# Nanobody edits at the interface with ribonuclease P protein

The target was the ribonuclease P protein component from Methylococcaceae.

Target sequence: MRQHRFTRSDRLLNARDYSNVFANASRASNRYFTILRRSNGLAHPRLGLVVAKKNIKKAVQRNRVKRAIRESFRLNKPALPKQDFVVLVKASAADADSKMLRIAWEKLAIHGEKCATY

Starting nanobody, numbered sequentially along the chain: QVQLQESGGGLVQAGGSLRLSCAASRSLSDDYALNWYRQPPGMQRELVATIILGELIMYADSVKGRFTISRDRARNTVYLQMNSLKPEDTGVYYCNAMDIGGRSTPVPKYWGQGTQVTVSS

The predicted pose of the binder on its target:
Amino acid sequence: MRQHRFTRSDRLLNARDYSNVFANASRASNRYFTILRRSNGLAHPRLGLVVAKKNIKKAVQRNRVKRAIRESFRLNKPALPKQDFVVLVKASAADADSKMLRIAWEKLAIHGEKCATY
Amino acid sequence: QVQLQESGGGLVQAGGSLRLSCAASRSLSDDYALNWYRQPPGMQRELVATIILGELIMYADSVKGRFTISRDRARNTVYLQMNSLKPEDTGVYYCNAMDIGGRSTPVPKYWGQGTQVTVSS
């Protein structure tokens, strides 16, 4: 019944996890996010969030953005590729409501848009 | 078009220190990840340190605690302070600006020409 929990195993946990994503990562960007992702060899996807204070100054807004992305990740885990995702949040995300943030994240993460050249 | 130029490489004894500099020809926004890579002899380049979106600093495990990346925004310069150097740190060190948050394609867009670091035992 509770198949879509967001647990510790769903998260990138340390600098090494993030740096592994940076190398040879697939990149996709829109107005609100840049997503870096890389196959992880696990049975499930993982999520890392980078919500830089210089982009979103108020903690309330950073927490709102994080919650919106985590909720979408939790609900959409079965549809996500088995990859490590680093979500880099742009300043413009502070101007979007939670629904717009979820739509923008899901479009990148689930529908497979890629901006990195091959 | 941004040009990156590394300097500060050289020959140093094991246990020694070097400070690398990467001067950018103009200001780079915080939508870039500012990276240091190294290429050991006969091997592929590997990421050693990064500043993501102007705030998140990350290091490769092999250099953590020994290397420090920093940035001087006024001088458009990124630094790599390398302490407790080991022979396995030998290689060509490249600075890189990765466009990860702008409207451009997210790629490692600008590379320096590299600076040689040689650590003798």

All structures and effects described here were predicted, and none was measured.

## The surface around target Val50 and Phe22

Mutant 1 had isoleucine in place of the binder's Leu56 (CDR2), which had rested on target Val50, and tryptophan in place of Asp99 (CDR3), which had no stable partner. Predicted binding was essentially unchanged, and the starting design remained the incumbent, the best so far. The mutant's pose was too uncertain to interpret.

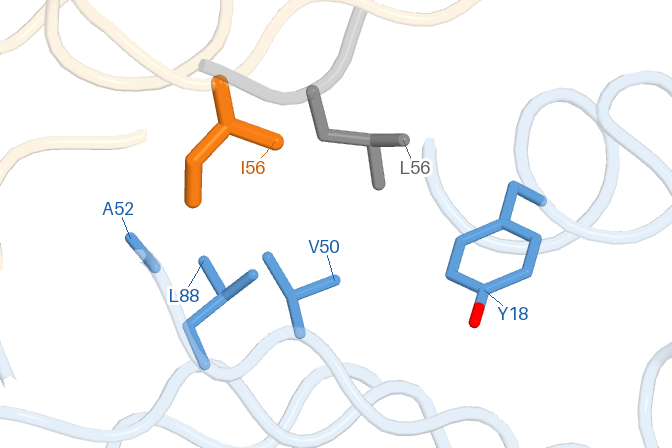
Isoleucine in place of Leu56 near target Tyr18, Val50, Ala52 and Leu88, with the old side chain gray, the new one orange and target residues blue. The close-ups each come from a single predicted structure, whose polar contacts are dashed; the description keeps to bonds found in a majority of the models.

Mutant 2 carried lysine in place of Ala33 (CDR1), which had packed against target Phe22, and leucine in place of Tyr59 (CDR2), which had grazed target Ala15. The calculation disfavored it. No reliable pose emerged, although a long, charged side chain may have fitted poorly against the aromatic ring.

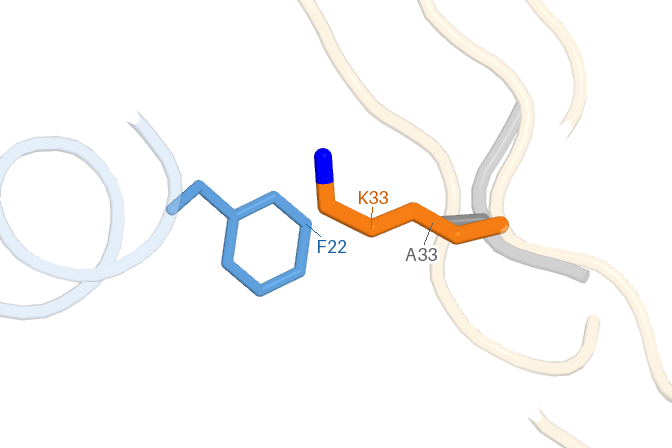
Lysine in place of Ala33 beside target Phe22, overlaid on the earlier pose.

## CDR3 and CDR1 near target Arg27, Leu88 and Phe22

Mutant 3 changed CDR3, with methionine in place of Gly101, which had brushed target Lys90, and glycine in place of Ser104, which had no lasting contact. It was a far better predicted binder and became the incumbent.

Met101 packed against target Leu88 and Lys90, its backbone hydrogen-bonding to Thr34, while the Gly104 backbone bonded to target Arg27. The pose shifted, adding packing against target Ala15, Tyr18 and Val50. Nonpolar burial and a more pliable loop may both have helped, but neither edit was tested alone.

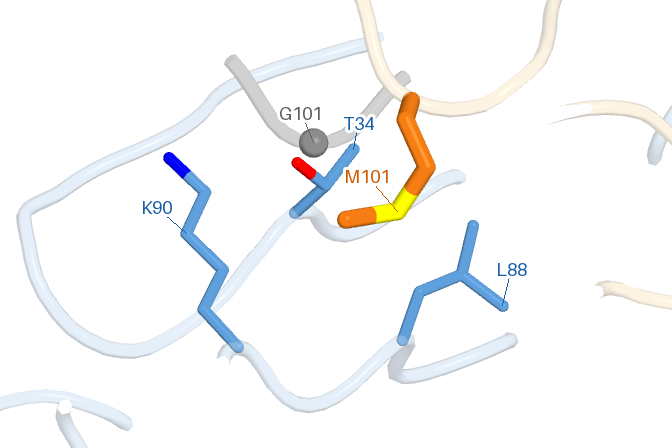
Methionine in place of Gly101, with target Thr34, Leu88 and Lys90.

Mutant 4 combined serine in place of Asp30 (CDR1), tyrosine in place of Ala33 and valine in place of Gly102 (CDR3). The old residues had touched target Lys54, Phe22 and Arg27, respectively, the last through a backbone hydrogen bond. Predicted binding was sharply reduced. Those contacts survived and Tyr33 bonded to the target Ser19 backbone, but other binder residues lost their packing on Ser19, Phe22 and Arg27. Added bulk may have displaced them.

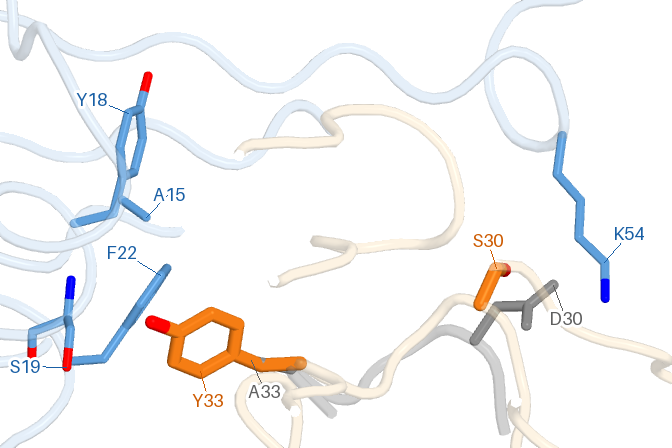
Tyrosine in place of Ala33 and serine in place of Asp30, with target Tyr18, Ser19, Phe22 and Lys54.

## CDR2 beside target Ala52 and Lys53

In mutant 5, CDR2 received methionine in place of Leu53, which had lain against target Val50 and Leu88, and leucine in place of Glu55. The glutamate had packed on target Ala52 and Lys53 and hydrogen-bonded to the latter's backbone. The mutant was far inferior by the score. Met53 preserved its contacts, whereas Leu55 retained only Ala52, and binder Val107 left target Arg27. A nonpolar side chain may have been ill suited to this stretch of target backbone.

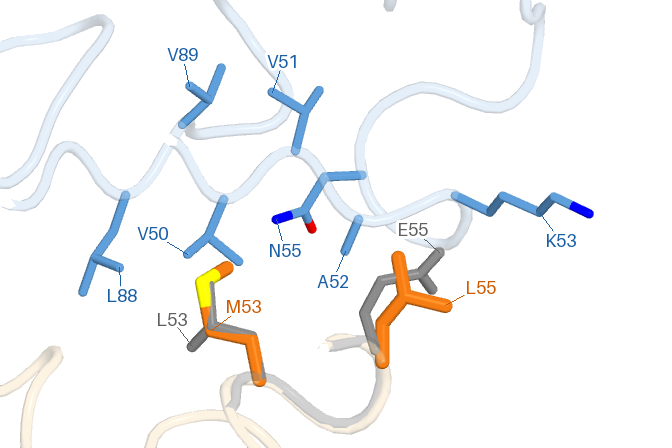
Methionine in place of Leu53 and leucine in place of Glu55, with target Val50, Ala52, Lys53 and Leu88.

Mutant 6 again had leucine in place of Glu55, now with isoleucine in place of Arg103 (CDR3), whose backbone had bonded to target Arg27. The calculation strongly disfavored the pair. Ile103 kept that bond, but Leu55 only skimmed target Val51, Ala52 and Lys53. Suspicion fell on the repeated leucine, without clearing the isoleucine.

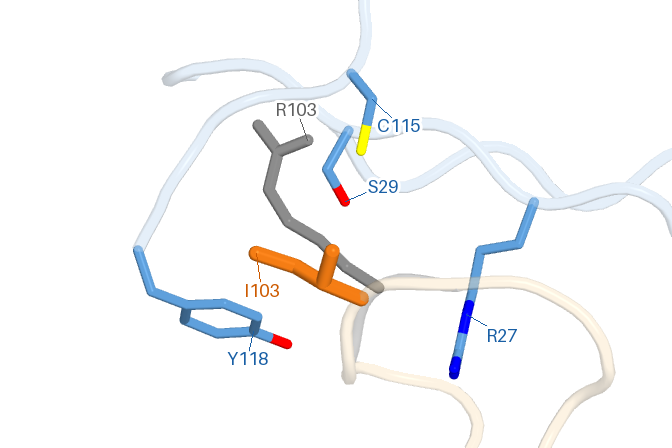
Isoleucine in place of Arg103, with target Arg27, Ser29, Cys115 and Tyr118.

Mutant 7 introduced proline in place of Glu55 and leucine in place of Ile100 (CDR3), which had packed on target Phe22 and Leu88 and bonded through its backbone to Arg27. It proved a much poorer predicted binder. Pro55 held no persistent contact and Leu100 kept only target Leu88, so both loops probably fitted less closely.

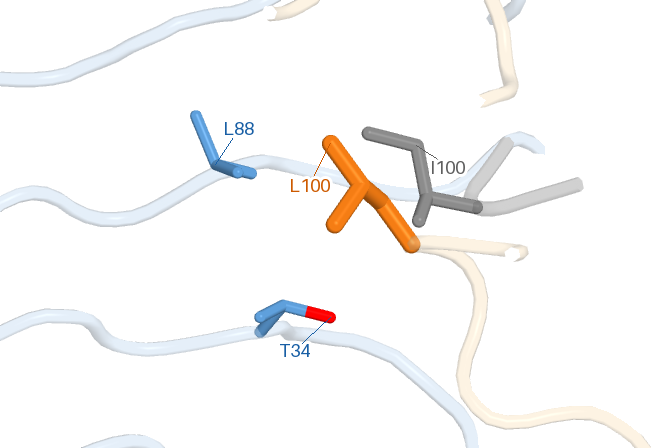
Leucine in place of Ile100 near target Thr34 and Leu88, with the old binder overlaid on the new pose.

## Contacts around target Tyr18, Lys54 and Arg27

Mutant 8 had isoleucine in place of Met58 (CDR2), which had covered target Asn14, Ala15 and Tyr18, and proline in place of Thr105 (CDR3), which had lightly touched target Ala25, Ser26 and Arg27. Predicted binding improved, and this mutant became the incumbent. Ile58 kept the same partners and Pro105 had no steady one, but the backbone of binder Pro106 gained a hydrogen bond to target Arg27. The stiffer residues may have steadied the interface.

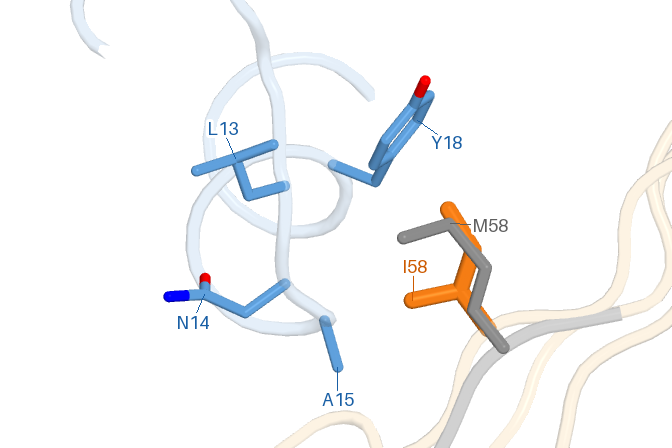
Isoleucine in place of Met58, with target Leu13, Asn14, Ala15 and Tyr18.

Mutant 9 paired serine in place of Asp31 (CDR1), which had formed a salt bridge with target Lys54, with lysine in place of Arg103, a backbone partner of target Arg27. The calculation rated it level with the incumbent, which was retained. Ser31 disengaged, but binder Asp30 took over the salt bridge, apparently compensating, and Lys103 preserved the backbone bond.

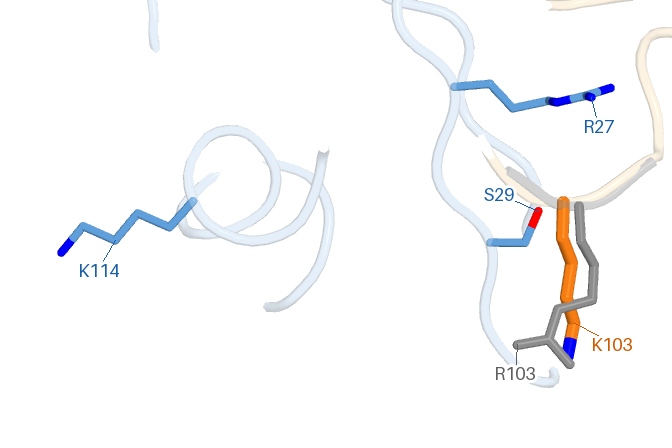
Lysine in place of Arg103, with target Arg27, Ser29 and Lys114.

## CDR2 and CDR3 along the target strands

Mutant 10 bore tyrosine in place of Glu55, which had contacted target Ala52 and the Lys53 backbone, and aspartate in place of Ile100, which had packed on target Leu36 and Leu88 and bonded to Arg27. Predicted binding fell steeply. The pose could not be trusted, but a charge against the leucines, or bulk at position 55, was a plausible cause.

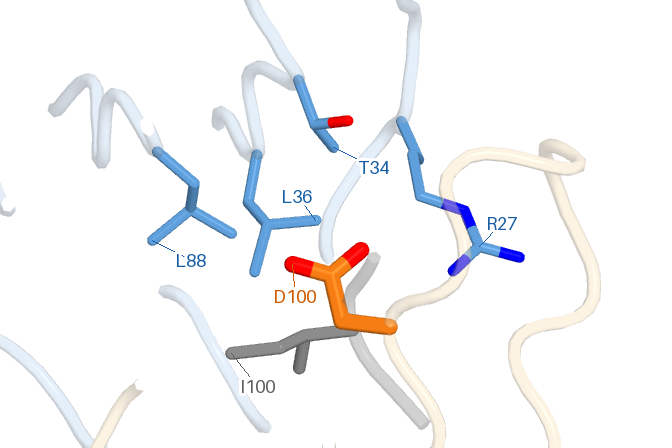
Aspartate in place of Ile100 near target Arg27, Thr34, Leu36 and Leu88, overlaid on the earlier pose.

Mutant 11 had serine in place of Glu55, beside target Ala52 and Lys53, and lysine in place of Leu56, which had packed on target Tyr18 and Val50. It also had arginine in place of Pro106 (CDR3), whose backbone had bonded to target Arg27. It was superior by the score and replaced the incumbent.

Ser55 still touched target Ala52 but lacked the Lys53 bond, which was therefore dispensable here. Lys56 lay on target Val50 and hydrogen-bonded to the Leu49 backbone, a plausible benefit of a nonpolar stem with a polar tip. Arg106 kept its backbone bond, while binder Pro105 gained one to the target Arg27 backbone and Met101 packed on target Thr34 and Lys90. No single edit could be credited.

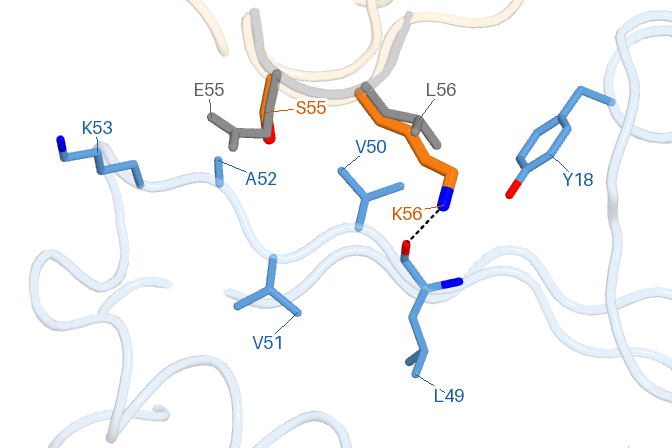
Serine in place of Glu55 and lysine in place of Leu56, with target Leu49, Val50, Ala52 and Lys53.

Mutant 12 altered CDR3 with phenylalanine in place of Met101, which had packed on target Thr34, Leu88 and Lys90, and asparagine in place of Val107, which had leaned on target Arg27. It was heavily disfavored by the calculation. Asn107 hydrogen-bonded to Arg27, but the backbones of binder Asp99 and Arg103 no longer did. Phe101 lost target Lys90, and binder Ile100 traded target Leu36 for Phe22. The rigid ring or the polar amide may have unseated the loop.

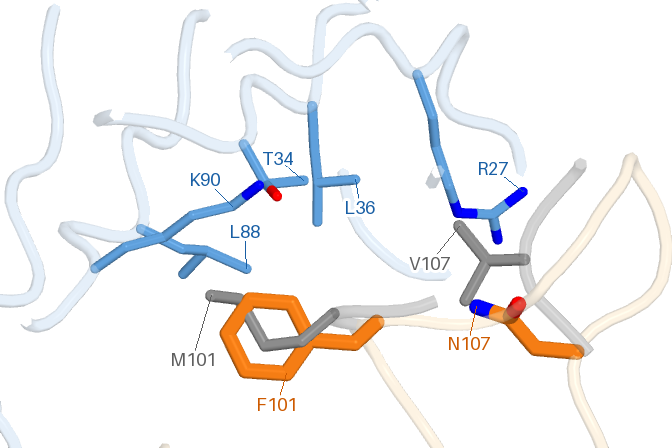
Phenylalanine in place of Met101 and asparagine in place of Val107, with target Arg27, Thr34, Leu88 and Lys90.

Mutant 13 contained leucine in place of Ile58, on target Asn14, Ala15 and Tyr18, and methionine in place of Ile100, on target Leu36, Leu88 and Arg27. Predicted binding was about the same, and the incumbent stood. Both residues kept their partners, probably because they remained aliphatic. Met100 also reached target Phe22, and binder Tyr59 and Asp61 bonded to target Ala15 and Asn14, without net benefit.

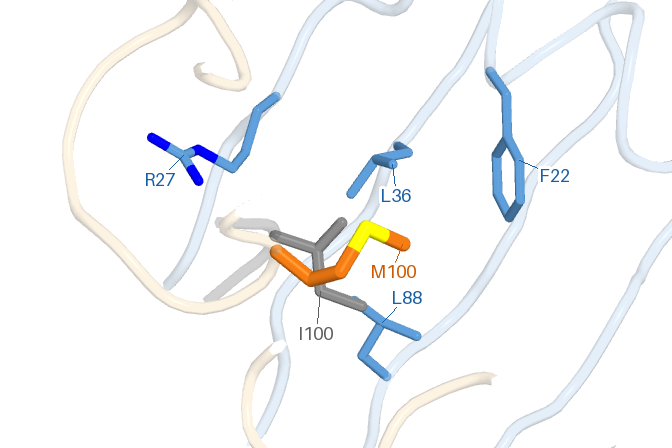
Methionine in place of Ile100, with target Phe22, Arg27, Leu36 and Leu88.

## The loop around target Arg27 and the CDR2 edge

Mutant 14 had valine in place of Ile100, glutamate in place of Gly102 and leucine in place of Arg103. All three old residues had made backbone bonds to target Arg27, and Ile100 had also packed on target Leu36 and Leu88. The result was a far poorer predicted binder. Val100 lost Leu36, Glu102 scarcely met Arg27 despite its opposite charge, and Leu103 merely packed along target Arg27 to Ser29. Backbone bonds to Arg27 disappeared at binder positions 102, 103 and 105, suggesting a distorted loop.

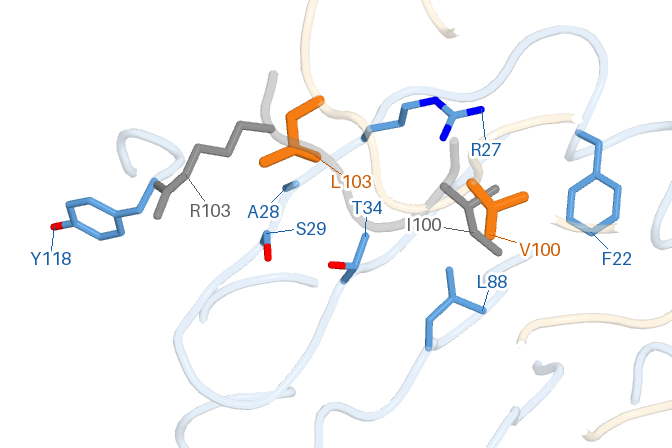
Valine in place of Ile100 and leucine in place of Arg103, with target Arg27, Ala28, Ser29 and Leu88.

Mutant 15 carried lysine in place of Asp30, methionine in place of Leu53 and leucine in place of Pro105. These had contacted, in turn, target Lys54, Val50 and Leu88, and the Arg27 backbone. The calculation had no clear preference, so the edits were not kept. All those contacts persisted, with Met53 adding target Ala52 and Leu105 adding target Ser26 and Tyr118. The tolerance of Met53 here pointed further to Leu55 as the liability in mutant 5.

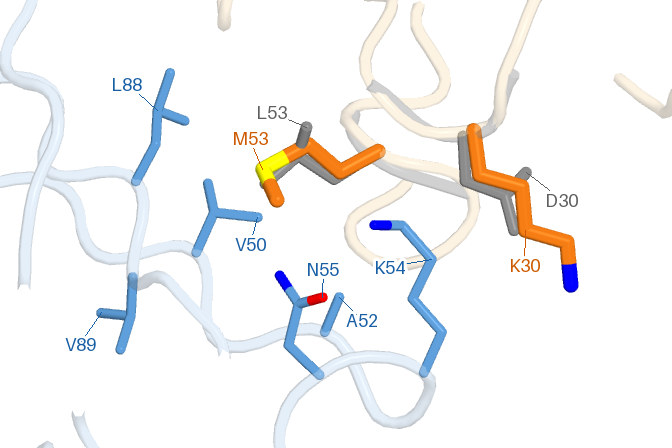
Methionine in place of Leu53 and lysine in place of Asp30, with target Val50, Ala52, Lys54 and Leu88.

Mutant 16 used threonine in place of Ser55, against target Ala52, and lysine in place of Arg103, backbone-bonded to target Arg27. Predicted binding hardly moved, leaving the incumbent in place. Both contacts were retained, as seemed reasonable for such similar side chains.

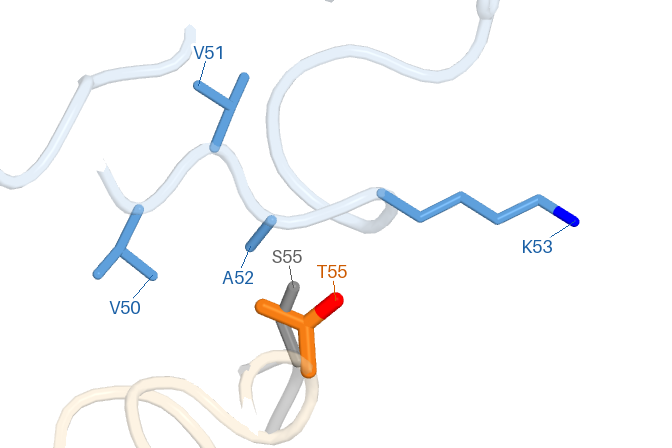
Threonine in place of Ser55, with target Val50, Val51, Ala52 and Lys53.

Mutant 17 put tyrosine in place of both Gly102 and Arg103, each of which had bonded to target Arg27 through its backbone. It was markedly inferior by the score. Tyr102 kept its bond, but Tyr103 made only glancing contact and binder Pro105 lost its bond to Arg27. The loop may have needed glycine's flexibility, or lacked room for the rings.

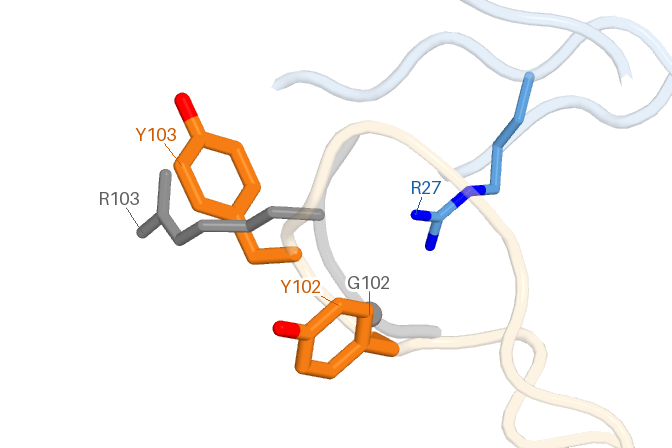
Tyrosines in place of Gly102 and Arg103, with target Arg27.

Mutant 18 had glutamine in place of Pro105, which had bonded to the target Arg27 backbone, and aspartate in place of Val107, which had packed on the same residue. Predicted binding was reduced. Neither new residue held a steady contact, and binder Arg103, Gly104 and Arg106 lost their backbone bonds to Arg27. As in mutant 12, removing valine's nonpolar support may have loosened the loop.

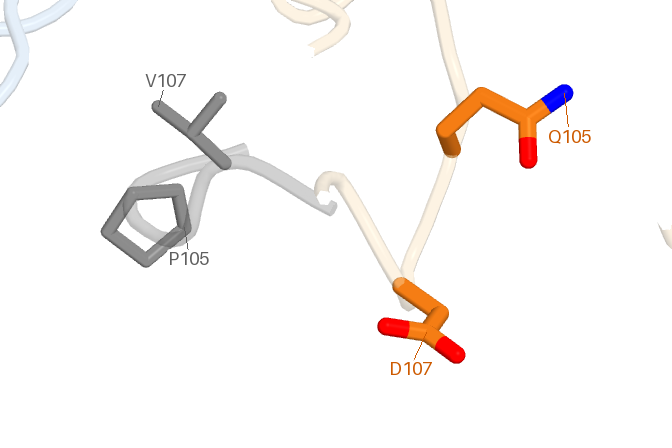
Glutamine in place of Pro105 and aspartate in place of Val107, with the old binder overlaid on the new pose and no target residue near enough to draw.

## The interface as a whole

The best design was mutant 11, which also carried the edits of mutants 3 and 8. It was a far better predicted binder than the starting nanobody, and its interface was modelled with confidence.

Final sequence: QVQLQESGGGLVQAGGSLRLSCAASRSLSDDYALNWYRQPPGMQRELVATIILGSKIIYADSVKGRFTISRDRARNTVYLQMNSLKPEDTGVYYCNAMDIMGRGPRVPKYWGQGTQVTVSS

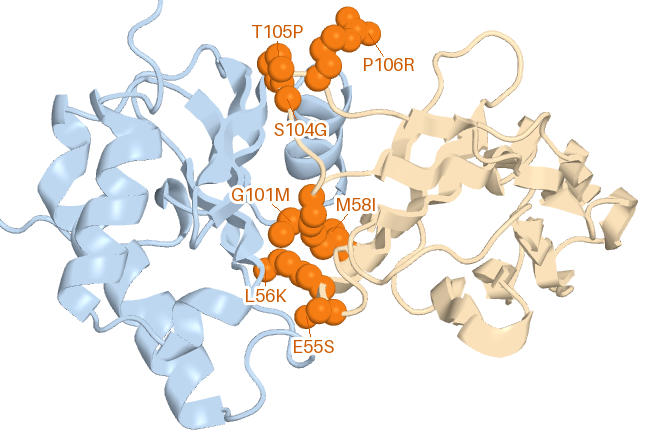
The final complex, with the target pale blue, the binder pale orange and side chains that differ from the start as orange spheres.

The predictions favored a CDR3 that held target Arg27 through backbone hydrogen bonds, with glycine at binder positions 102 and 104, arginine or lysine at 103, and valine packing at 107. They also favored aliphatic side chains on the target's nonpolar surface: isoleucine or methionine at binder position 100 against Leu36 and Leu88, methionine at 101 against Thr34, Leu88 and Lys90, leucine or methionine at 53 against Val50 and Leu88, and isoleucine or leucine at 58 against Ala15 and Tyr18. The preferred designs kept a small Ala33 facing target Phe22, had serine or threonine at 55 beside target Ala52, and reached the target Leu49 backbone with Lys56.

Disfavored mutants carried large residues at binder position 33; leucine, proline or tyrosine at 55; leucine, valine or aspartate at 100; phenylalanine at 101; any tested replacement of Gly102; hydrophobic residues at 103; or polar ones at 107. Because every edit came in combination, these were patterns to avoid rather than isolated effects.